Fitting a nanobody to a mixed oily and acidic patch on a glyoxalase-family protein

The chemical problem here is a surface of two characters. Part of it is oily, built from methionine, phenylalanine, valine and alanine side chains on strands, and right beside that sit acidic and polar groups. A binder has to bury grease against grease while placing charge and hydrogen bonds correctly next door. The target is a glyoxalase/bleomycin resistance/extradiol dioxygenase family protein from Chryseomicrobium (the sequence may be one domain of it), and the binder is a nanobody. The structures and the changes in binding described below are all a computer model's predictions; none of them was observed in an experiment.

Target sequence: MISKLGEVMVYVRDQDEAIRFWRDDMEFVILQDYRDGEMRWVQIAPTADAETTVILHDRAFVEKNSPDINFGTPSLLFFTPDLDALYEKLQAKGVTLGEKVQMGESKFFNFADREDNYFAIMETE

Starting nanobody: EVQLVESGGGLVQAGESLRLSCAASGSIAGFFAVGWYRQPPGKQREGVAAIIIGDKTLYAESVKGRFAISKANAKNTVYLQMNSLRPEDTAVYYCKVDYGADSYWGQGTQVTVSS

Folding the sequences together gives this model.
Amino acid sequence: MISKLGEVMVYVRDQDEAIRFWRDDMEFVILQDYRDGEMRWVQIAPTADAETTVILHDRAFVEKNSPDINFGTPSLLFFTPDLDALYEKLQAKGVTLGEKVQMGESKFFNFADREDNYFAIMETE
Amino acid sequence: EVQLVESGGGLVQAGESLRLSCAASGSIAGFFAVGWYRQPPGKQREGVAAIIIGDKTLYAESVKGRFAISKANAKNTVYLQMNSLRPEDTAVYYCKVDYGADSYWGQGTQVTVSS
């Protein structure tokens, strides 16, 4: 019996830059920054009590040990209660943003991290 | 650079259907969003329908249940099936694709619905 989706892996080339993007630009919290030898496991989430978290994993390290797995960025859709306010905040921080899209009451845009991985964000109702 | 060409517009009577097509010069499989917009006479351009990440579809309230957006990645084409057309659907219809941070627009196709 599966109870939840716990963790989603995002493989990055530079974990320190990824932390700066997600913590400082996107205002995510760092839940853990665990290190064991050359392995570094960085857990992030929008809030400290989020059920699903994202793991920023070092691509080069994992590729060396498991070269055939899929390192592609998963298609993630995030939600915000105020998409216009968030867009202006991210724009002021210099985050790479697509155009805002509005379809009736639905609003969304995409954004890129510092490694040109793209994600989407949509306004909650 | 992606070029988009709309087709399928025309003059129809209220209650009839049209199917718009938007042919892209490159692959649409990697686009983050594809969509249709329209500009009614004397009004600003407005969103009609979009397919966003994860193949989630979005519709303007005025067209829900009447219009259906779809895409055929193998043909690099986006479609808009427009059923139960009304005179207020009269507009120039544009397709748009979002690729990364860039957006590309077609030239538009005229749809005119007479009562």

Residues are numbered sequentially along each chain, not by an antibody scheme. On the target, the oily part includes Val101, Met103, Phe108, Ala120 and Met122; the polar part includes Glu99, Asn110, Asp116 and Tyr118. In the starting model, the nanobody's CDR2 residues Ala50, Ile52, Lys56 and Leu58 lie over the oily part, along with Ala33 from CDR1 and the framework residue Tyr37. Phe32 of CDR1 rests on target Tyr118. CDR3 handles the polar side: Lys96 forms a salt bridge with target Glu99, Ser103 hydrogen-bonds to the same residue, and Asp98 places a like charge near it.

Each step below was compared with the parent sequence, meaning the best design up to that point.

1. The first step was G100I, in CDR3. Gly100 had no side chain to offer, but its backbone hydrogen-bonded to target Asn110. The mutant underperformed the parent sequence in silico, so Gly100 stayed. The model could not place Ile100 with confidence, so there are no new contacts to interpret. One possible reason is that a bulky, oily side chain suits this polar neighborhood poorly.

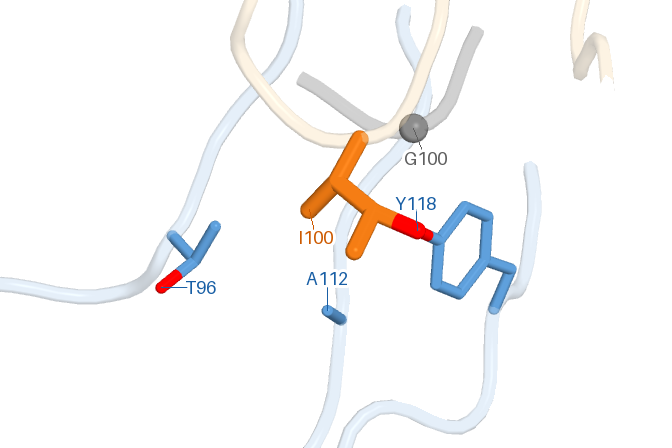
Close-up of G100I, with the old side chain in gray, the new one in orange and target residues Thr96, Ala112 and Tyr118 in blue. Each close-up shows one of several predicted models, with close polar atoms joined by dashes; the text counts only contacts that most of the models share.

2. Next came K56V, in CDR2, where Lys56 lay against target Met122. The model rated the mutant about level with the parent sequence, which was kept. Val56 made no steady contact with the target. The shorter side chain probably reached less far, and the near-tie suggests that the lysine's contact had been worth little.

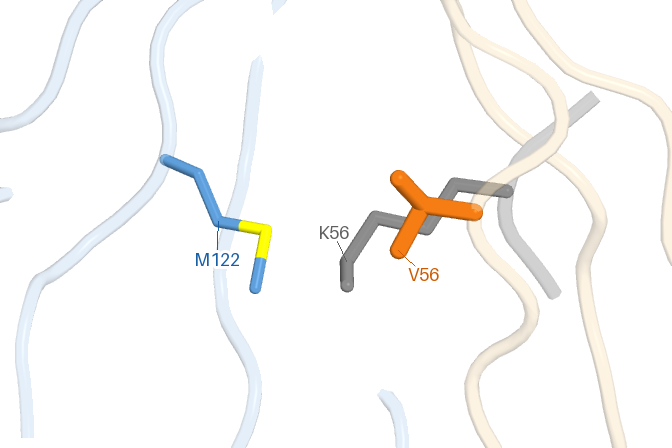
Close-up of K56V beside target residue Met122.

3. This step paired I53P in CDR2 with S103Y in CDR3. Ile53 had been in contact with target Ser75 and Ala120, while Ser103 hydrogen-bonded to target Glu99. The double mutant is expected to be a weaker binder, and the parent sequence stood. Neither new residue was placed confidently, so the contacts don't explain the result, and the two mutations can't be told apart.

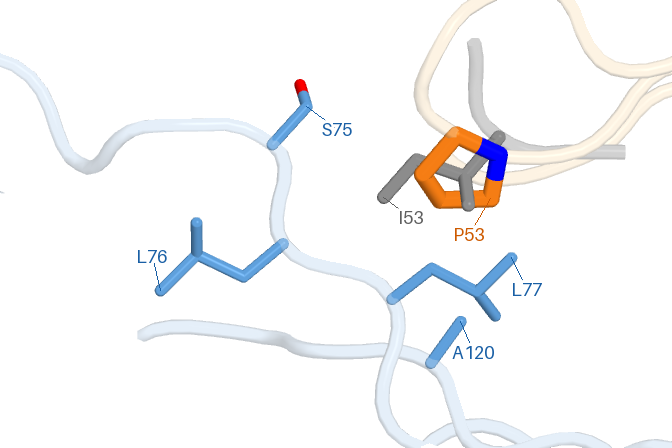
Close-up of I53P, with target residues Ser75, Leu76, Leu77 and Ala120.

4. F32L/L58F changed CDR1 and CDR2 together. Phe32 had been resting on target Tyr118, and Leu58 sat among target Met103, Ser106, Phe108 and Met122. The pair underperformed in silico and was not carried forward. Again the model gave no reliable position for either new side chain. Losing an aromatic ring at 32 could have hurt, but this step alone can't separate that from the effect of Phe58.

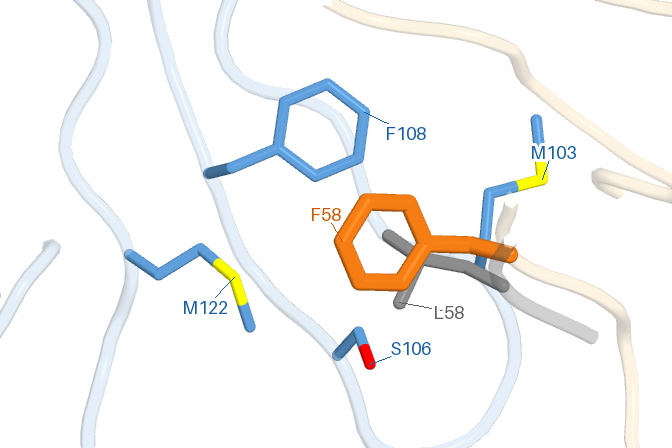
Close-up of L58F, with target residues Met103, Ser106, Phe108 and Met122.

5. G100K returned to the CDR3 glycine, whose backbone was hydrogen-bonded to target Asn110. This mutant outperformed the parent sequence in silico and replaced it. Lys100 kept the backbone hydrogen bond, added a salt bridge with target Asp116 and lay against target Tyr118. The likely reason is charge: a positive side chain now met a negative one.

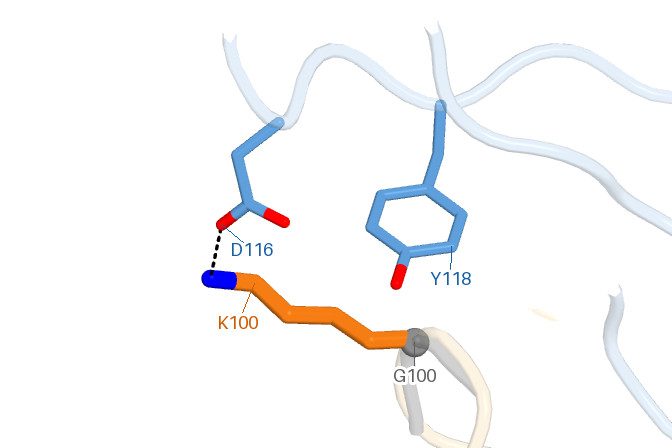
Close-up of G100K, with target residues Asp116 and Tyr118.

6. I52M/K56R altered two CDR2 positions. Ile52 touched target Phe108, and Lys56 touched target Met122. With both mutations in place, the design is expected to be a stronger binder, and it became the new parent sequence. Yet Met52 and Arg56 met the same target residues as before, and Ser103 swapped its hydrogen bond to target Glu99 for simple contact. The contacts therefore don't account for the gain, and neither mutation can claim it alone.

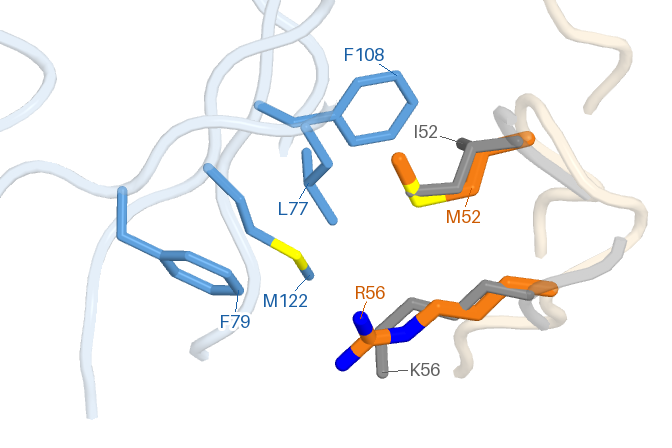
Close-up of I52M/K56R, with target residues Leu77, Phe79, Phe108 and Met122.

7. A101W put the largest natural side chain into CDR3, where Ala101 had made a backbone hydrogen bond to target Tyr118. The mutant underperformed by a wide margin in silico, and Ala101 was retained. Trp101 spread over target Thr96, Leu97, Gly98, Asn110, Phe111, Ala112 and Tyr118, and Ser103 regained its hydrogen bond to Glu99. But Lys100 lost its backbone hydrogen bond to Asn110, its salt bridge with Asp116 and its contact with Tyr118. The bulky ring probably cost more by displacing its neighbor than it earned through its own contacts.

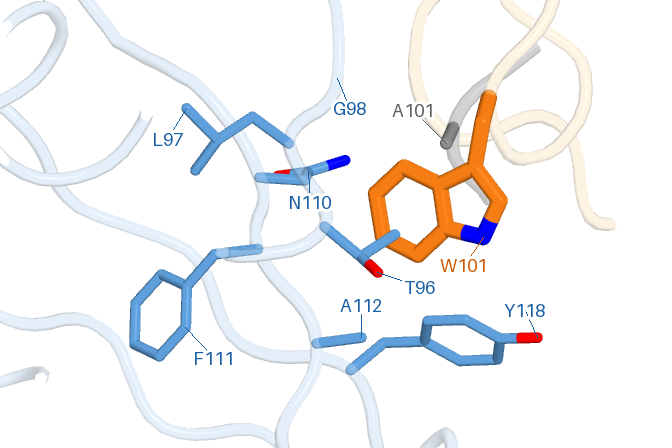
Close-up of A101W, with target residues Thr96, Leu97, Gly98, Asn110, Phe111, Ala112 and Tyr118.

8. S103R placed a positive charge in CDR3 where Ser103 had been lying against target Glu99. It is expected to be a weaker binder than the parent sequence, which was left unchanged. Arg103 stayed in contact with Glu99 and even formed a salt bridge with it, so the contacts don't explain the loss. A new salt bridge is no guarantee of a better prediction.

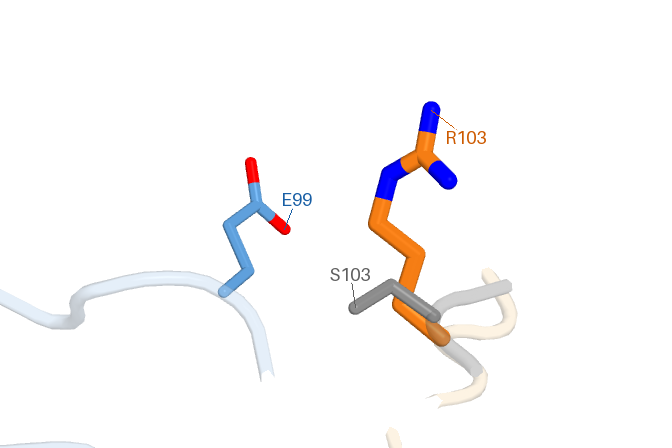
Close-up of S103R beside target residue Glu99.

9. A33L/D98Q joined a CDR1 mutation to a CDR3 one. Ala33 touched target Phe108; Asp98 made only marginal contact with target Val101. The double mutant outperformed the parent sequence in silico and took its place. Leu33 reached both Val101 and Phe108, while Gln98 hydrogen-bonded to target Asn110. Ala101 now lay against Tyr118, and Ser103 hydrogen-bonded to Glu99 again, though Leu58 lost touch with Met122. More oily surface at 33 and one less negative charge at 98 may both have helped, but the step doesn't divide the credit.

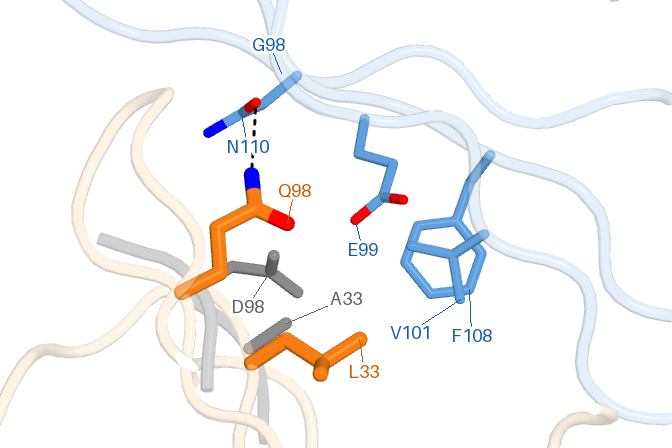
Close-up of A33L/D98Q, with target residues Gly98, Glu99, Val101, Phe108 and Asn110.

10. L58F was tried again, this time by itself and in the updated parent sequence, where Leu58 touched target Met103, Ser106 and Phe108. The mutant is expected to be a stronger binder and was carried forward. Phe58 kept those three contacts and added Met122, which Arg56 also now touched. A larger oily side chain probably covered this oily patch more fully. The poor showing of step 4 came with F32L and in an earlier background, so the two results don't conflict.

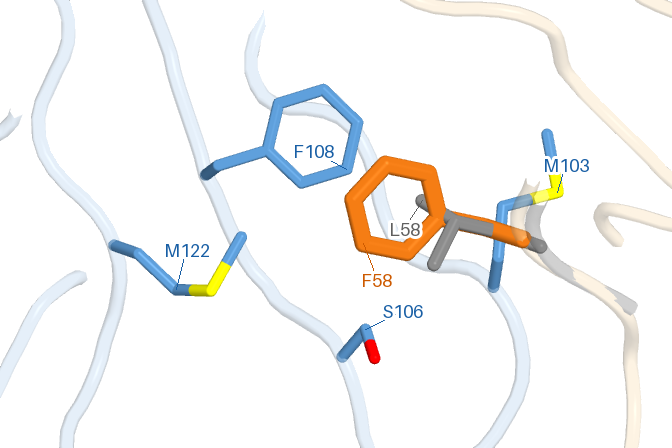
Close-up of L58F in the updated parent sequence, with target residues Met103, Ser106, Phe108 and Met122.

11. K100A trimmed the CDR3 lysine, which had a backbone hydrogen bond to target Asn110, a salt bridge with target Asp116 and contact with target Tyr118. In silico the mutant fell far short of the parent sequence, so Lys100 remained. Ala100 retained the backbone hydrogen bond and the Tyr118 contact; only the salt bridge disappeared. That points to the lysine's charge as the likely source of much of its value.

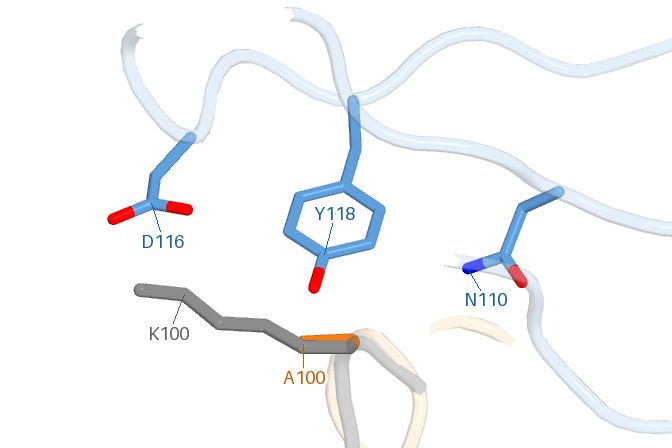
Close-up of K100A, with target residues Asn110, Asp116 and Tyr118.

12. F32I tested CDR1 Phe32, which by now lay against target Phe108, Asn110 and Ala120. The mutant is expected to be a much weaker binder, and the parent sequence was kept. Ile32 touched only Asn110, although Ala101 gained a backbone hydrogen bond to Tyr118. The smaller, non-aromatic side chain probably covered too little of the oily surface.

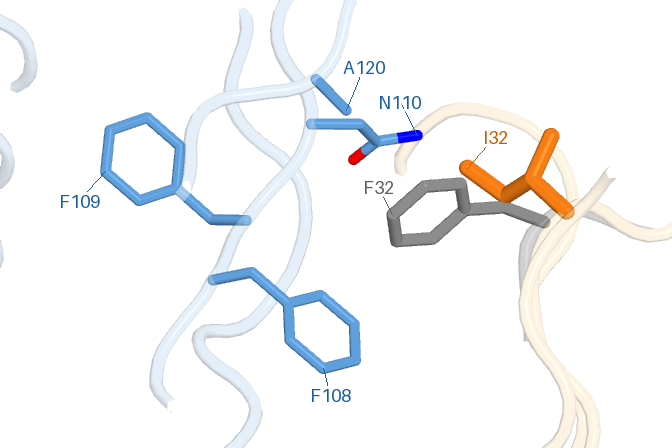
Close-up of F32I, with target residues Phe108, Phe109, Asn110 and Ala120.

13. L33F/A50M enlarged two side chains facing the oily strands. Leu33 had contacted target Val101 and Phe108, and Ala50 had contacted target Met103. Together the mutations underperformed in silico and were dropped. Phe33 kept the same partners and Met50 added Val101 and Phe108, but Arg56 lost Met122. Crowding is a possible reason, though the step can't say which mutation was responsible.

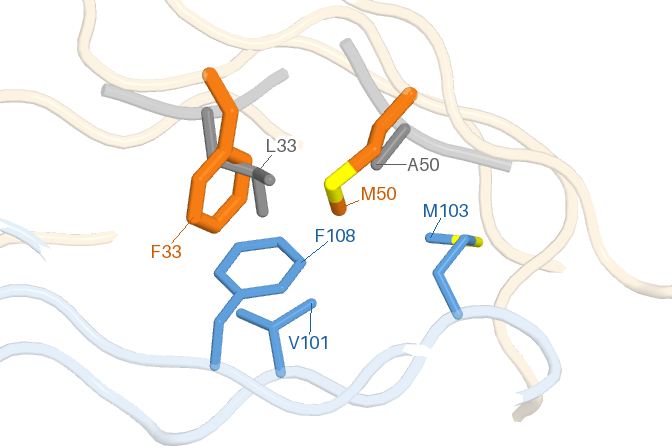
Close-up of L33F/A50M, with target residues Val101, Met103 and Phe108.

14. A50N changed the same CDR2 alanine, in contact with target Met103, to a polar residue. The mutant is expected to be a weaker binder, and Ala50 stayed. Asn50 still touched Met103, so no contact was lost. A polar side chain against an oily one is a plausible reason.

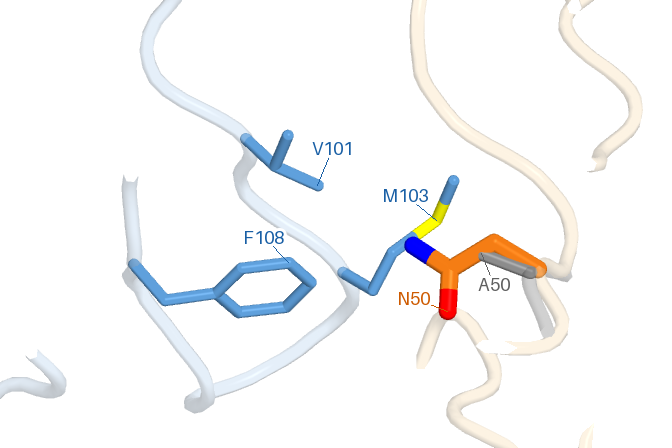
Close-up of A50N, with target residues Val101, Met103 and Phe108.

15. K100V swapped the CDR3 lysine, with its Asp116 salt bridge, Asn110 backbone hydrogen bond and Tyr118 contact, for a small oily residue. It underperformed the parent sequence heavily in silico and was set aside. Val100 touched target Thr96, Phe111 and Tyr118 and formed a backbone-to-backbone hydrogen bond with Gly98, while the Gln98 side chain moved its hydrogen bond from Asn110 to the backbone of Glu99. Those oily contacts apparently did not make up for the missing positive charge.

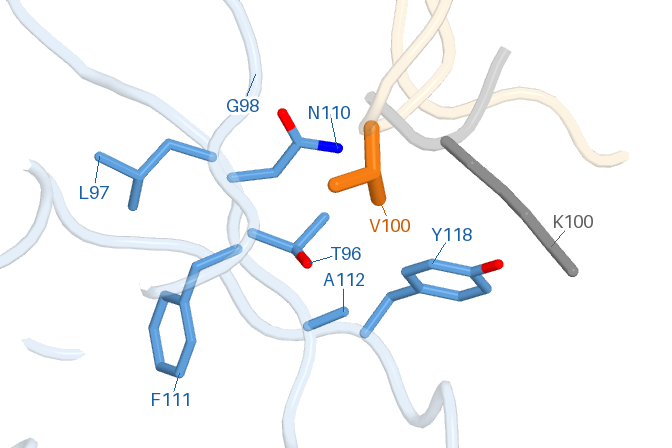
Close-up of K100V, with target residues Thr96, Leu97, Gly98, Asn110, Phe111, Ala112 and Tyr118.

16. F32Y/Y59K combined a CDR1 mutation with one in CDR2. Phe32 lay against target Phe108, Asn110 and Ala120; Tyr59 sat at the edge, hardly meeting target Met103 and Gly104. The pair is expected to be a weaker binder, and the parent sequence was unchanged. Tyr32 kept Phe108 and Asn110 but lost Ala120, and Lys59 remained just as marginal. The added hydroxyl may suit this oily spot less well, but Y59K could also have contributed.

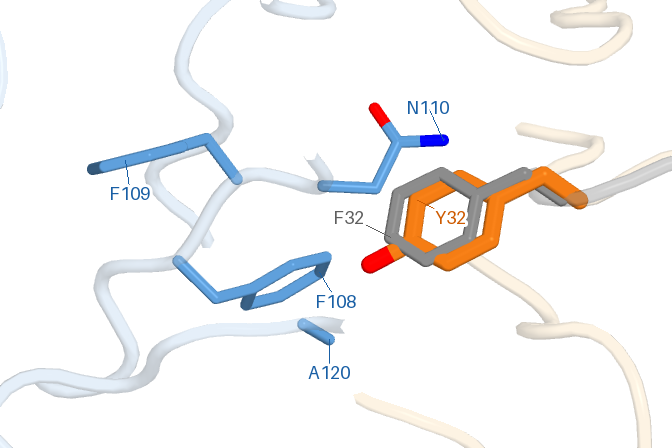
Close-up of F32Y, with target residues Phe108, Phe109, Asn110 and Ala120.

The best design overall was therefore the parent sequence set at step 10. It carries A33L, I52M, K56R, L58F, D98Q and G100K, and it is expected to be a much stronger binder than the starting nanobody.

Final nanobody: EVQLVESGGGLVQAGESLRLSCAASGSIAGFFLVGWYRQPPGKQREGVAAIMIGDRTFYAESVKGRFAISKANAKNTVYLQMNSLRPEDTAVYYCKVQYKADSYWGQGTQVTVSS

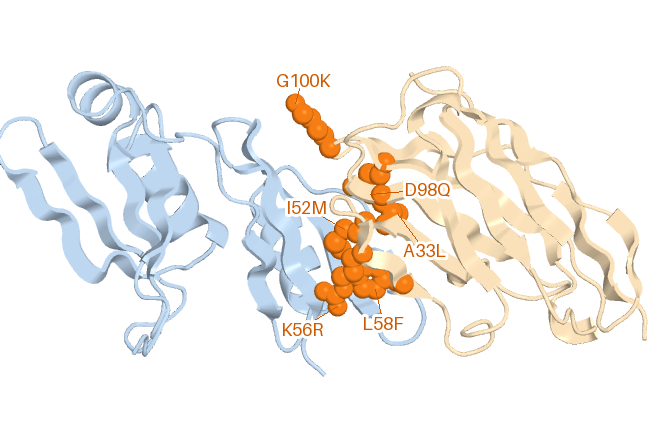
The whole final complex, with the target in pale blue, the binder in pale orange and the side chains that differ from the start shown as orange spheres.

What does this target want from a binder? The predictions favor a positive side chain at binder position 100, facing target Asp116: lysine outperformed glycine there, and isoleucine, alanine and valine all fell short of the residue they replaced. They favor phenylalanine at 32, since isoleucine alone was much worse, while leucine and tyrosine did poorly only in combined steps. Over Met103, Phe108 and Met122, they favor a large oily residue at 58, with phenylalanine ahead of leucine in the later background. Position 50 looks best small and nonpolar, though the case against methionine rests on a double mutation. Leucine at 33 and an uncharged, hydrogen-bonding glutamine at 98 arrived together, as did methionine at 52 and arginine at 56, so their separate worth is open.

As for what to avoid, the predictions count against a bulky ring at 101, where it disturbs Lys100, and against replacing Ser103 with arginine, even though arginine pairs with Glu99. The broader lesson is that more contacts, or one more salt bridge, did not reliably mean a better predicted binder; what a mutation did to its neighbors mattered too.